Side-chain replacements in an antibody Fv against a bacterial DUF1905 protein

This site on a bacterial DUF1905 domain-containing protein poses a mixed chemical problem. Exposed aromatic rings call for nonpolar cover, while the glycine-rich loop and charged residues among them need polar partners if they are to give up their water. Nothing here is measured: the structures and the effects on binding are computational predictions.

Target sequence: MLELGFEAEVIYWRGPAPFFYAPVPAEHAGDIRRVSKLVSYGWGMIPVTATIGGVAFYTALFPKDDTYLLPLKADVRRKSNVTVGDVISIEMKIQSARA

Starting Fv: VH: QVQLVQSGAEVKKPGASVKVSCKASGYTFTDYPINWMRQAPGQGLEWMGWINPYNGATTYADKFQGRVTFTLDTSISTAYMELSRLRSDDTAVYYCARLHRSPKEERDYWGQGTLVTVSS VL: DVVMTQSPLSLPVTLGQPASISCRSSQSDEDDPSFLLFHWYLQKPGQSPQLLIYLISNRASGVPDRFSGSGSGTDFTLKISRVEAEDVGVYYCMQNTPGLLTFGQGTKLEIK

Structure prediction before any mutation:
Amino acid sequence: MLELGFEAEVIYWRGPAPFFYAPVPAEHAGDIRRVSKLVSYGWGMIPVTATIGGVAFYTALFPKDDTYLLPLKADVRRKSNVTVGDVISIEMKIQSARA
Amino acid sequence: QVQLVQSGAEVKKPGASVKVSCKASGYTFTDYPINWMRQAPGQGLEWMGWINPYNGATTYADKFQGRVTFTLDTSISTAYMELSRLRSDDTAVYYCARLHRSPKEERDYWGQGTLVTVSS
Amino acid sequence: DVVMTQSPLSLPVTLGQPASISCRSSQSDEDDPSFLLFHWYLQKPGQSPQLLIYLISNRASGVPDRFSGSGSGTDFTLKISRVEAEDVGVYYCMQNTPGLLTFGQGTKLEIK
């Protein structure tokens, strides 16, 4: 299990579908990439549990360029009052797949 | 040249088990998950689950949980799918595939398919 | 459970004419792109399925530019601008979510 805490500025990106993301700082990308082979379910997607403003949610990291993007679900954005340009604090856990 | 080659067709009786092999070549076997699908005659594609050769982790589709087992022999770059307690409606072509693992990959690689016929 | 609903299931098309195939995902309470990754596959007669469009709109290697994909939310569309004889086969949408891949029922494209 990998646990991370970081701040990110919320962005809007057209990705596979237009959506809101919190970019993971580049300093963490190497650690995430190392566990990716253990936990990825395909397409480079990495399942995570994240917490923003006390709101916990389950999603997957989307690889982009040299790092990852955390999708921010509509329900989470509403409960946390989050929008594009906000700088938010994120706690994130990457769960291992069973061997 | 990436290639997935499956074992040959099987004829089985109800209640038996079948084990289909999928030998990979042309890439580092442990770098990519192997997915298993099936397709009954005249029907659509159905995902059965996948195995990660890096750590042996498996995910089985709910419909097959308890009847299917995925295994590996990494020394020969081979994945296996075993389906037990066969029924006539398990008659299908079974596929292994290396699907896209990142946005930079532009193609899948599928095995040629293995026909499994279950008849009394 | 996720259900992928394709429309139409049978699509006879005159050679050289456009074709359009729709796919709707039943995923509703988690409008999250990591749960709604959409891909399109073509299975030509007698062949294994082949990837056609990945991540909604990207053409796979070797796929002609007459194929395009689009969509958002739960509604996705595959378009062929001018149908050719080699386009005959069954088209499947597929959704990839953590721990689950789901195929649509298939759309059989035939030349009239």
């Amino acid at each position: 299990m990998l646990e991370l805490g970081f701040e990110a500025e919320v962005i809007y990106w057209r990705g596979p579908a237009p959506f809101f993301y919190a970019p993971v700082p580049a300093e963490h990308a190497g650690d995430i990439r190392r566990v990716s082979k253990l936990v990825s379910y395909g397409w480079g997607m990495i399942p995570v549990t994240a917490t923003i403003g006390g709101v916990a949610f389950y999603t997957a990291l989307f690889p982009k360029d040299d790092t990852y993007l955390l999708p921010l679900k509509a329900d989470v954005r509403r409960k946390s009052n989050v929008t594009v340009g906000d700088v938010i604090s994120i706690e994130m856990k990457i769960q291992s797949a069973r061997a | 040249q990436v290639q997935l080659v499956q074992s040959g067709a099987e004829v089985k009786k109800p209640g038996a088990s079948v084990k289909v092999s999928c030998k990979a070549s042309g890439y580092t076997f442990t770098d990519y998950p192997i997915n298993w699908m099936r397709q009954a005659p005249g029907q659509g594609l159905e995902w059965m689950g996948w195995i990660n050769p890096y750590n042996g982790a498996t995910t089985y589709a709910d419909k097959f949980q308890g009847r299917v087992t995925f295994t590996l022999d990494t020394s020969i770059s081979t994945a296996y799918m075993e389906l037990s307690r066969l029924r006539s409606d398990d008659t299908a072509v079974y596929y292994c595939a290396r699907l896209h693992r990142s946005p930079k990959e532009e193609r899948d690689y599928w095995g040629q398919g293995t026909l499994v016929t279950v008849s009394s | 459970d996720v259900v992928m609903t394709q429309s139409p299931l049978s699509l006879p098309v005159t050679l050289g004419q456009p074709a359009s195939i729709s796919c709707r995902s039943s995923q509703s309470d988690e409008d999250d792109p990591s749960f709604l990754l959409f891909h399109w596959y073509l299975q030509k007669p007698g062949q294994s399925p082949q990837l056609l469009i990945y991540l909604i709109s990207n053409r796979a290697s070797g796929v002609p530019d007459r194929f395009s994909g689009s969509g958002s939310g739960t509604d996705f569309t595959l378009k062929i601008s001018r149908v050719e004889a080699e386009d005959v086969g069954v088209y499947y949408c597929m959704q990839n979510t953590p721990g689950l891949l789901t195929f649509g029922q298939g759309t059989k494209l035939e030349i009239k």

Numbering is sequential along each chain rather than by an antibody scheme. Each variant is built on and compared with the reference, the best design so far, initially the starting Fv.

Heavy-chain Arg101Gly/light-chain Asn96Asp is predicted to impair binding. In the reference, the heavy-chain Arg101 backbone in CDR-H3 hydrogen-bonds to target Trp43 and Gly44, and light-chain Asn96 in CDR-L3 rests against target Tyr41. The variant has no reliable pose, though a charge beside that ring may be costly.

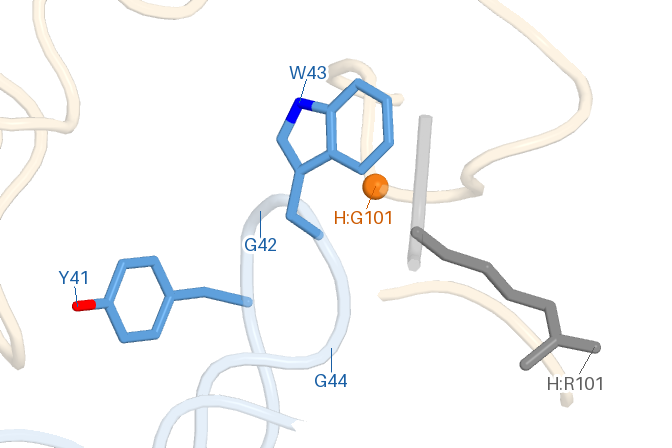
Heavy-chain Arg101Gly, with the old side chain gray, the new residue orange and target Tyr41 through Gly44 blue. The close-ups each come from a single predicted structure, whose polar contacts are dashed; only those that persist from model to model count as bonds in the text.

Heavy-chain Asn52Ser/light-chain Phe35Tyr ranks worse. Heavy-chain Asn52 in CDR-H2 hydrogen-bonds to the target Lys37 backbone, and light-chain Phe35 in CDR-L1 lies against target Tyr58 and Thr59. Serine may be too short to keep the bond, but the new contacts are uncertain.

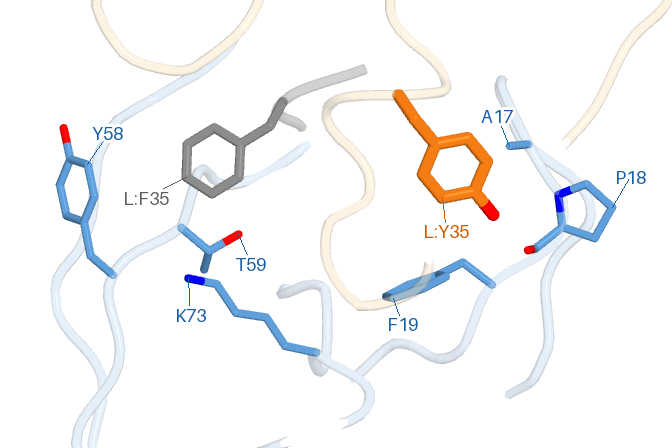
Light-chain Phe35Tyr, laid onto the earlier design's pose, near target Tyr58, Thr59 and Lys73.

With heavy-chain Ser102Thr/light-chain Pro98Ala, predicted affinity is lower. Heavy-chain Ser102 only grazes target Trp43 and Gly44, whereas light-chain Pro98 sits against target Tyr41 and Tyr58. Alanine would offer those rings less surface, although no dependable pose confirms this.

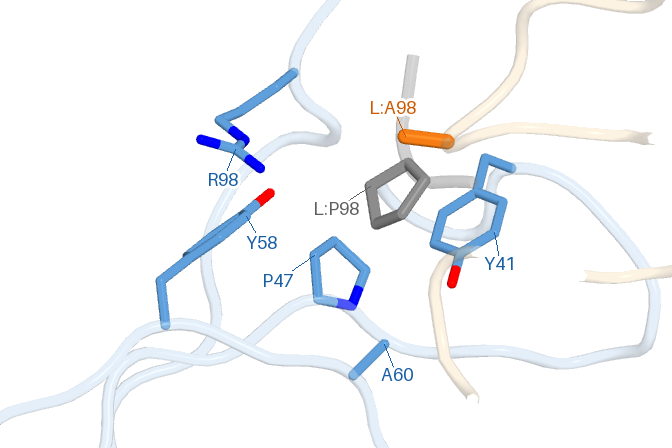
Light-chain Pro98Ala near target Tyr41, Pro47 and Tyr58.

Heavy-chain Ala57Glu/Arg101Ser is predicted to be tolerated, and the reference stays. Heavy-chain position 57 remains peripheral, and the serine keeps the backbone bond to target Gly44 but not Trp43. The light chain gains packing against target Phe62 and loses some against Tyr41. The arginine side chain appears dispensable.

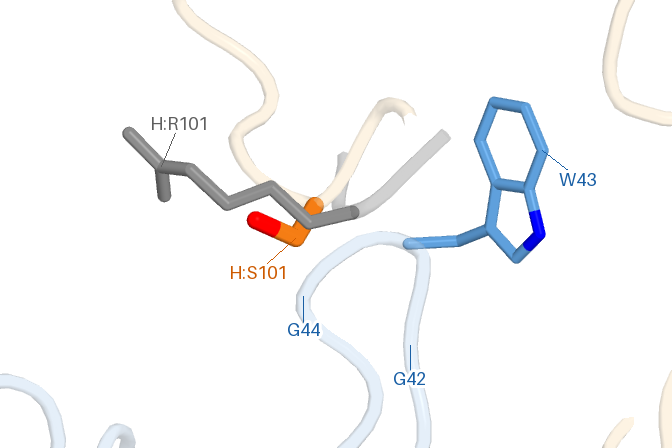
Heavy-chain Arg101Ser beside target Gly42, Trp43 and Gly44.

Light-chain His39Tyr/Leu55Tyr is less likely to bind, by the model. The histidine touches and hydrogen-bonds to target Trp43, and the CDR-L2 leucine meets target Pro16, Trp43 and Phe62. Two tyrosines may crowd this space; the variant cannot be placed with confidence.

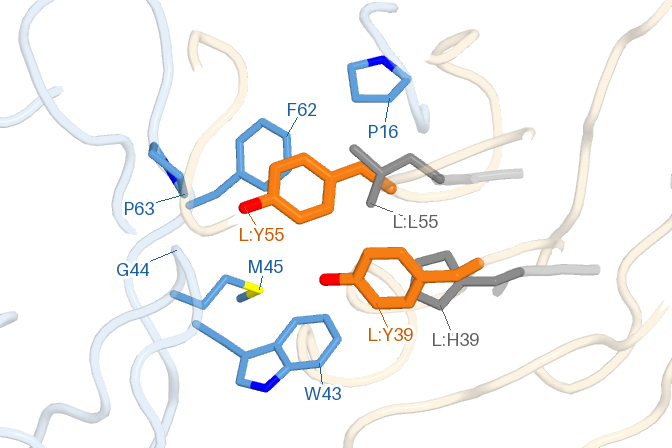
Light-chain His39Tyr/Leu55Tyr near target Pro16, Trp43 and Phe62.

Heavy-chain Arg101Gly/light-chain Pro98Gln is predicted to improve binding and becomes the reference. The glycine retains the backbone bond to target Gly44. The glutamine preserves contact with target Tyr41 and Tyr58 and adds a backbone hydrogen bond to target Arg98, perhaps because the loop is freed from proline's constraint. The same glycine appears in the first variant, which suggests that light-chain Asn96Asp is the liability there.

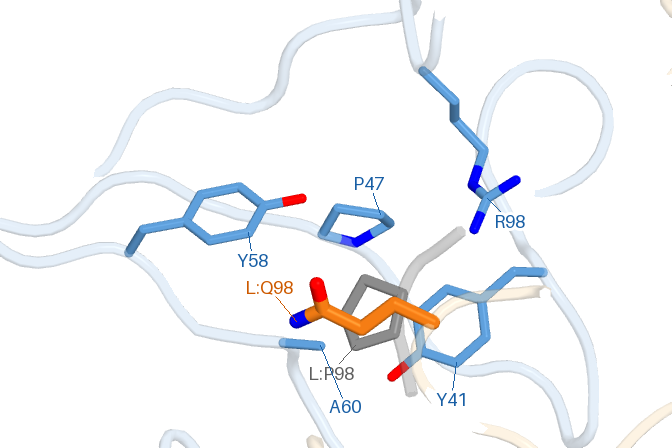
Light-chain Pro98Gln near target Tyr41, Tyr58 and Arg98.

Heavy-chain Ser102Leu/light-chain Pro33Met ranks worse. The serine lies at the edge of target Trp43 and Gly44, and the CDR-L1 proline nestles against target Phe19, Phe62 and Pro71. Both replacements add bulk, but without a trustworthy pose the cause stays open.

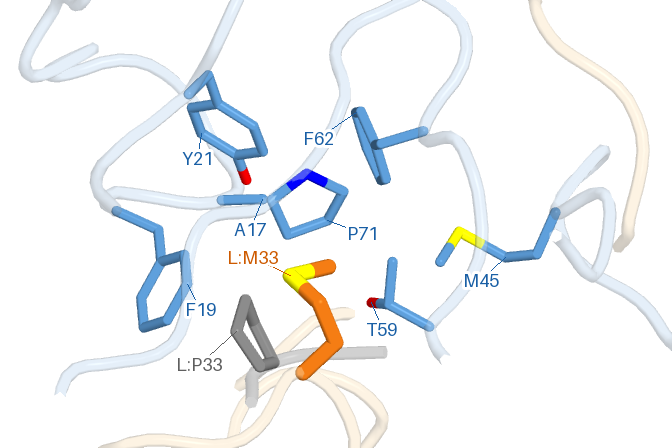
Light-chain Pro33Met near target Phe19, Phe62 and Pro71.

Light-chain Pro33Met/His39Phe leaves predicted affinity about the same and is not kept. The methionine contacts target Phe19, Met45 and Pro71, and the phenylalanine reaches target Trp43, where this reference's histidine has no steady contact. Added packing may offset lost light-chain hydrogen bonds to target Thr59 and Tyr41. Since methionine is tolerated here, suspicion in the previous variant shifts to heavy-chain Ser102Leu.

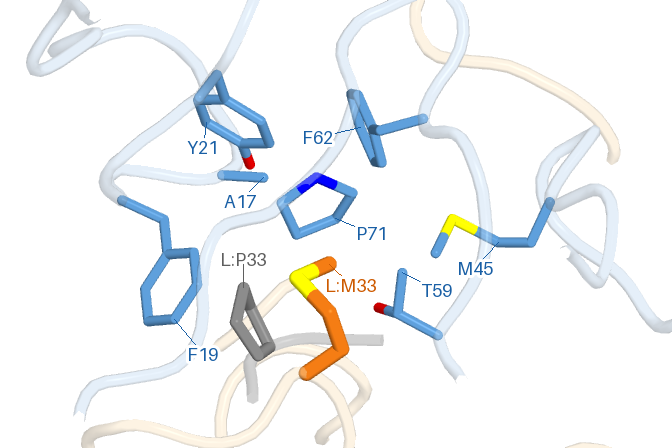
Light-chain Pro33Met near target Phe19, Met45 and Pro71.

Light-chain Asp29Glu/Asn96Leu is predicted to be damaging. The aspartate only brushes target Ala17, while the asparagine lies against target Tyr41 and hydrogen-bonds to its backbone. No reliable pose emerges, but a leucine side chain cannot make that bond, a plausible cause.

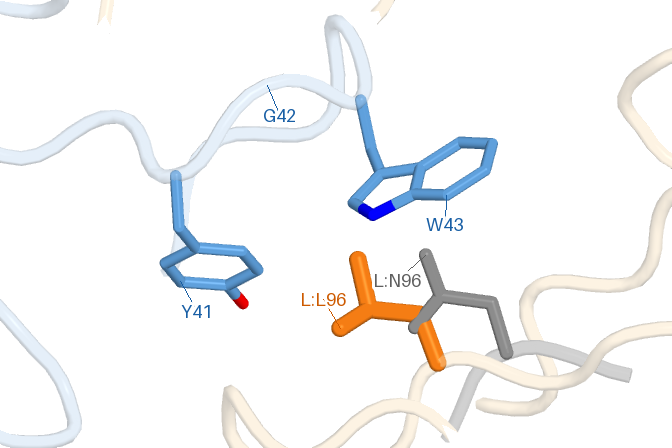
Light-chain Asn96Leu beside target Tyr41, Gly42 and Trp43.

Heavy-chain Gly101Ser/light-chain Leu55Met ranks about level with the reference, which stays. The serine bonds through its backbone to target Trp43 as well as Gly44. The methionine keeps leucine's contacts with target Pro16 and Trp43 and adds Ala17, while some CDR-L1 packing is lost. A flexible nonpolar chain seems an adequate substitute for this leucine.

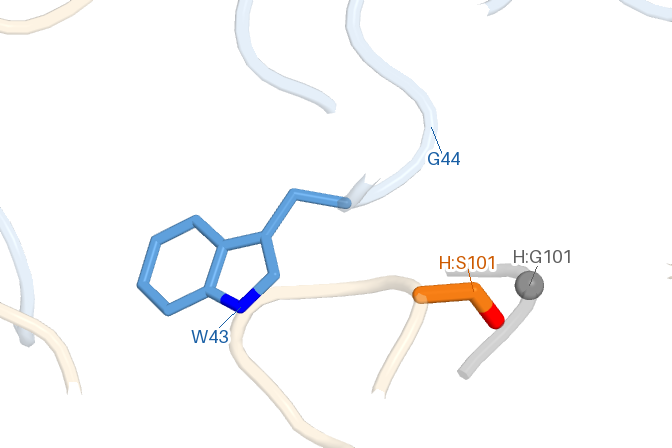
Heavy-chain Gly101Ser beside target Trp43 and Gly44.

For light-chain Asp31Pro/Asn96Ser, predicted affinity is far lower. The aspartate makes only glancing contact with target Phe19, Lys73 and Ala74, but proline could distort CDR-L1. Serine could also fall short of the target Tyr41 backbone that asparagine reaches. The pose is too uncertain to test either idea.

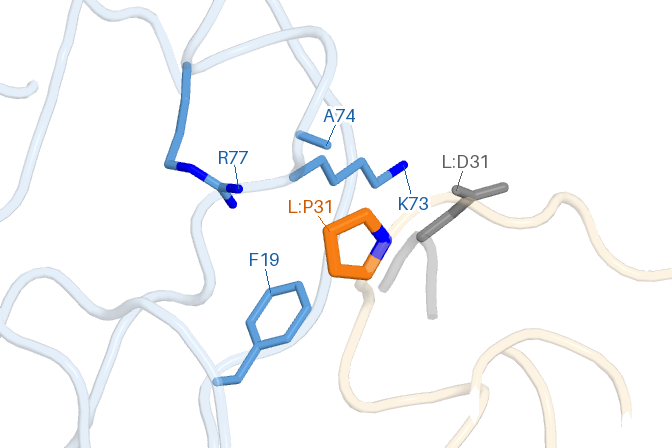
Light-chain Asp31Pro near target Phe19, Lys73 and Ala74.

Heavy-chain Leu99Glu/light-chain Phe35Tyr ranks far better, and both replacements are carried forward. The glutamate settles against target Gly42, where leucine has no steady contact, and heavy-chain Trp50 now meets target Tyr41. The new tyrosine loses phenylalanine's contacts with target Tyr58 and Lys73. A closer heavy-chain fit on the target loop may contribute, but neither replacement is isolated, and the contacts hardly explain so large a gain.

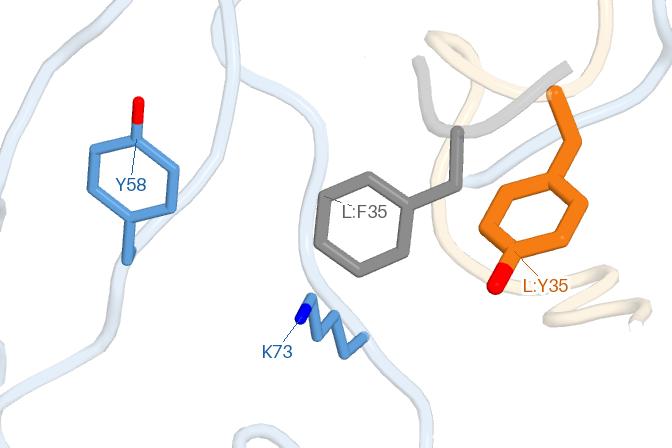
Light-chain Phe35Tyr with target Tyr58 and Lys73.

Heavy-chain Glu106Lys/light-chain Phe38Leu is predicted to be advantageous and becomes the reference. Neither position steadily contacts the target before or after, though light-chain Pro33 gains contact with target Tyr21. The effect may be indirect, through loop shape or overall charge.

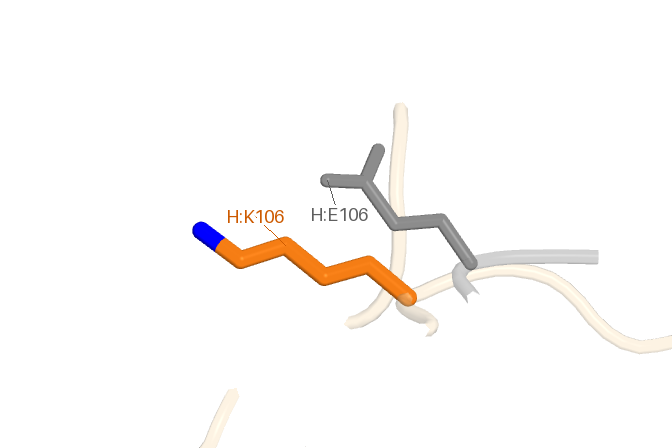
Heavy-chain Glu106Lys, with no target residue close enough to draw.

Heavy-chain His100Thr/light-chain Ser34Asn is predicted to impair binding severely. Threonine keeps histidine's backbone bond to target Trp43 but loses the packing against it. Asparagine engages target Tyr41 but gives up serine's hold on target Ala60. Contacts with target Pro63, Thr59 and Phe19 also vanish, suggesting that both binder loops are disturbed.

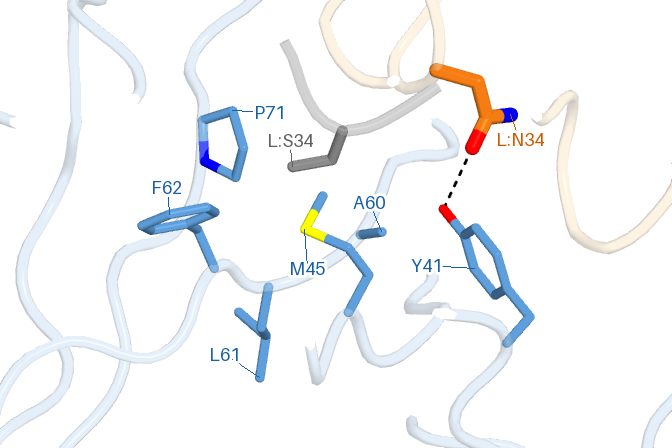
Light-chain Ser34Asn near target Tyr41, Met45 and Ala60.

Heavy-chain Glu99Asn/light-chain Gln98Pro is far less likely to bind, by the model. Asparagine loses glutamate's contact with target Gly42, and the restored proline keeps target Tyr41 but exchanges Tyr58 for Pro47. Heavy-chain His100 trades its packing against target Trp43 for contacts with Ser40 through Gly42, and heavy-chain Gly101 loses its bond to target Gly44. CDR-H3 appears to slip along the target loop.

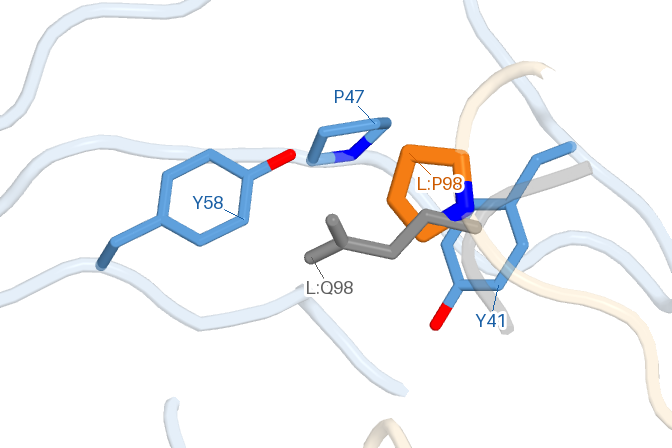
Light-chain Gln98Pro near target Tyr41, Pro47 and Tyr58.

Heavy-chain Glu99Arg/light-chain Leu37Pro ranks far worse. In the reference, the glutamate abuts target Gly42 and the leucine spans target Tyr41, Trp43 and Met45. The variant has no credible pose; a bulky charge reversal, a proline in place of that nonpolar cover, or both could be responsible.

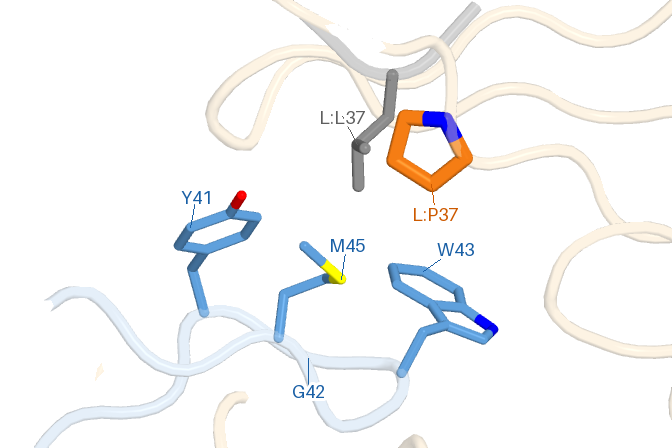
Light-chain Leu37Pro near target Tyr41, Trp43 and Met45.

With heavy-chain His100Asn/light-chain Asn96Asp, predicted affinity is lower. The new asparagine keeps both kinds of contact with target Trp43. The aspartate touches target Tyr41 but loses the hydrogen bond to its backbone, as expected if a donor is needed there. Light-chain packing against target Tyr21, Pro71 and Trp43 also diminishes, and a new salt bridge from heavy-chain Glu99 to target Arg98 apparently does not compensate.

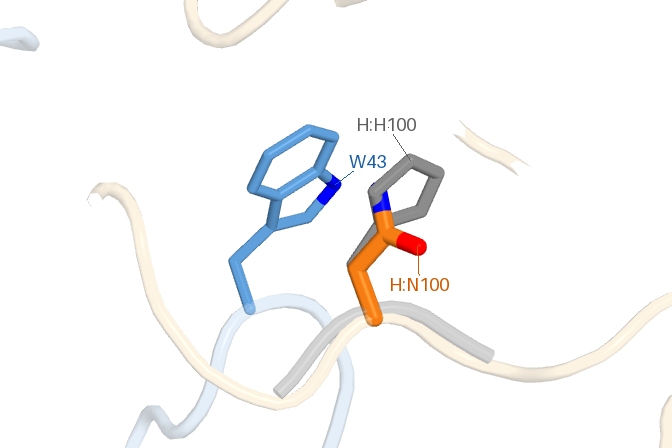
Heavy-chain His100Asn beside target Trp43.

Heavy-chain Ser102Tyr/light-chain Leu55Gly is predicted to be highly damaging. Tyrosine turns serine's marginal contact into packing against target Trp43 and Pro63, yet the CDR-H3 backbone bonds to target Trp43 and Gly44 disappear. Glycine loses leucine's contact with target Phe62 and only skims Pro16. The ring may pry CDR-H3 away while the glycine leaves a gap.

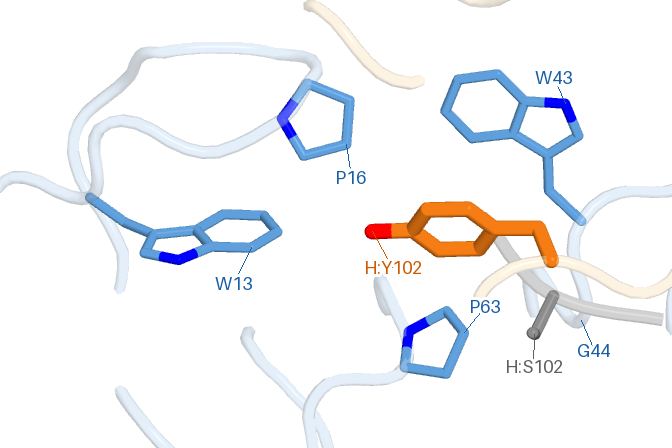
Heavy-chain Ser102Tyr near target Trp43, Gly44 and Pro63.

The best design overall carries heavy-chain Leu99Glu/Arg101Gly/Glu106Lys and light-chain Phe35Tyr/Phe38Leu/Pro98Gln. It ranks far better than the start, and its interface is predicted with confidence.

Final Fv: VH: QVQLVQSGAEVKKPGASVKVSCKASGYTFTDYPINWMRQAPGQGLEWMGWINPYNGATTYADKFQGRVTFTLDTSISTAYMELSRLRSDDTAVYYCAREHGSPKEKRDYWGQGTLVTVSS VL: DVVMTQSPLSLPVTLGQPASISCRSSQSDEDDPSYLLLHWYLQKPGQSPQLLIYLISNRASGVPDRFSGSGSGTDFTLKISRVEAEDVGVYYCMQNTQGLLTFGQGTKLEIK

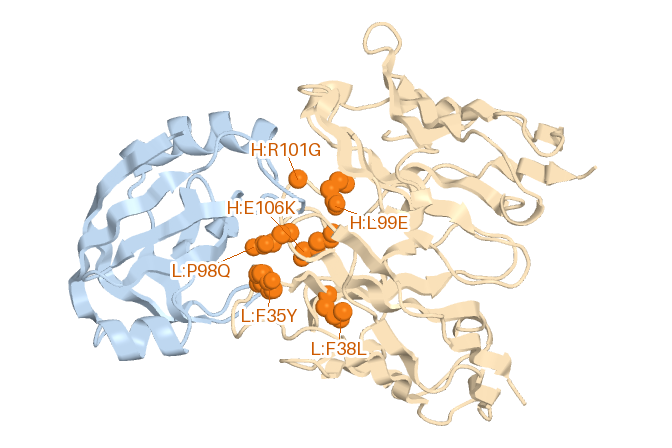
The whole final complex, with the target pale blue, the binder pale orange and side chains that differ from the start as orange spheres.

The predictions favor a binder that encloses the target loop from Tyr41 to Gly44, covering its rings and pairing with its backbone. Heavy-chain His100 and light-chain Leu37, His39, Leu51 and Tyr54 surround target Trp43, while heavy-chain Trp50 and light-chain Gln98 cover target Tyr41. On the flanks, light-chain Pro33 meets target Phe19, Tyr21 and Pro71, and heavy-chain Asp31 and Lys104 form salt bridges with target Lys37 and Asp65, respectively.

Because the replacements come in pairs, preferences at single positions are inferences. In the heavy chain, the predictions favor glutamate at 99, histidine at 100 and small residues at 101 and 102, with the backbone bonds to target Trp43 and Gly44 intact. In the light chain, they favor a small polar serine at 34, aliphatic side chains at 37 and 55, asparagine as a hydrogen-bond donor at 96 and glutamine at 98. Heavy-chain Lys106 and light-chain Tyr35 and Leu38 accompany predicted gains without steady target contact. The predictions argue against enlarging heavy-chain Ser102, replacing light-chain Asn96, putting new prolines into CDR-L1, and adding side-chain contacts at the expense of CDR-H3's backbone pairing with the target.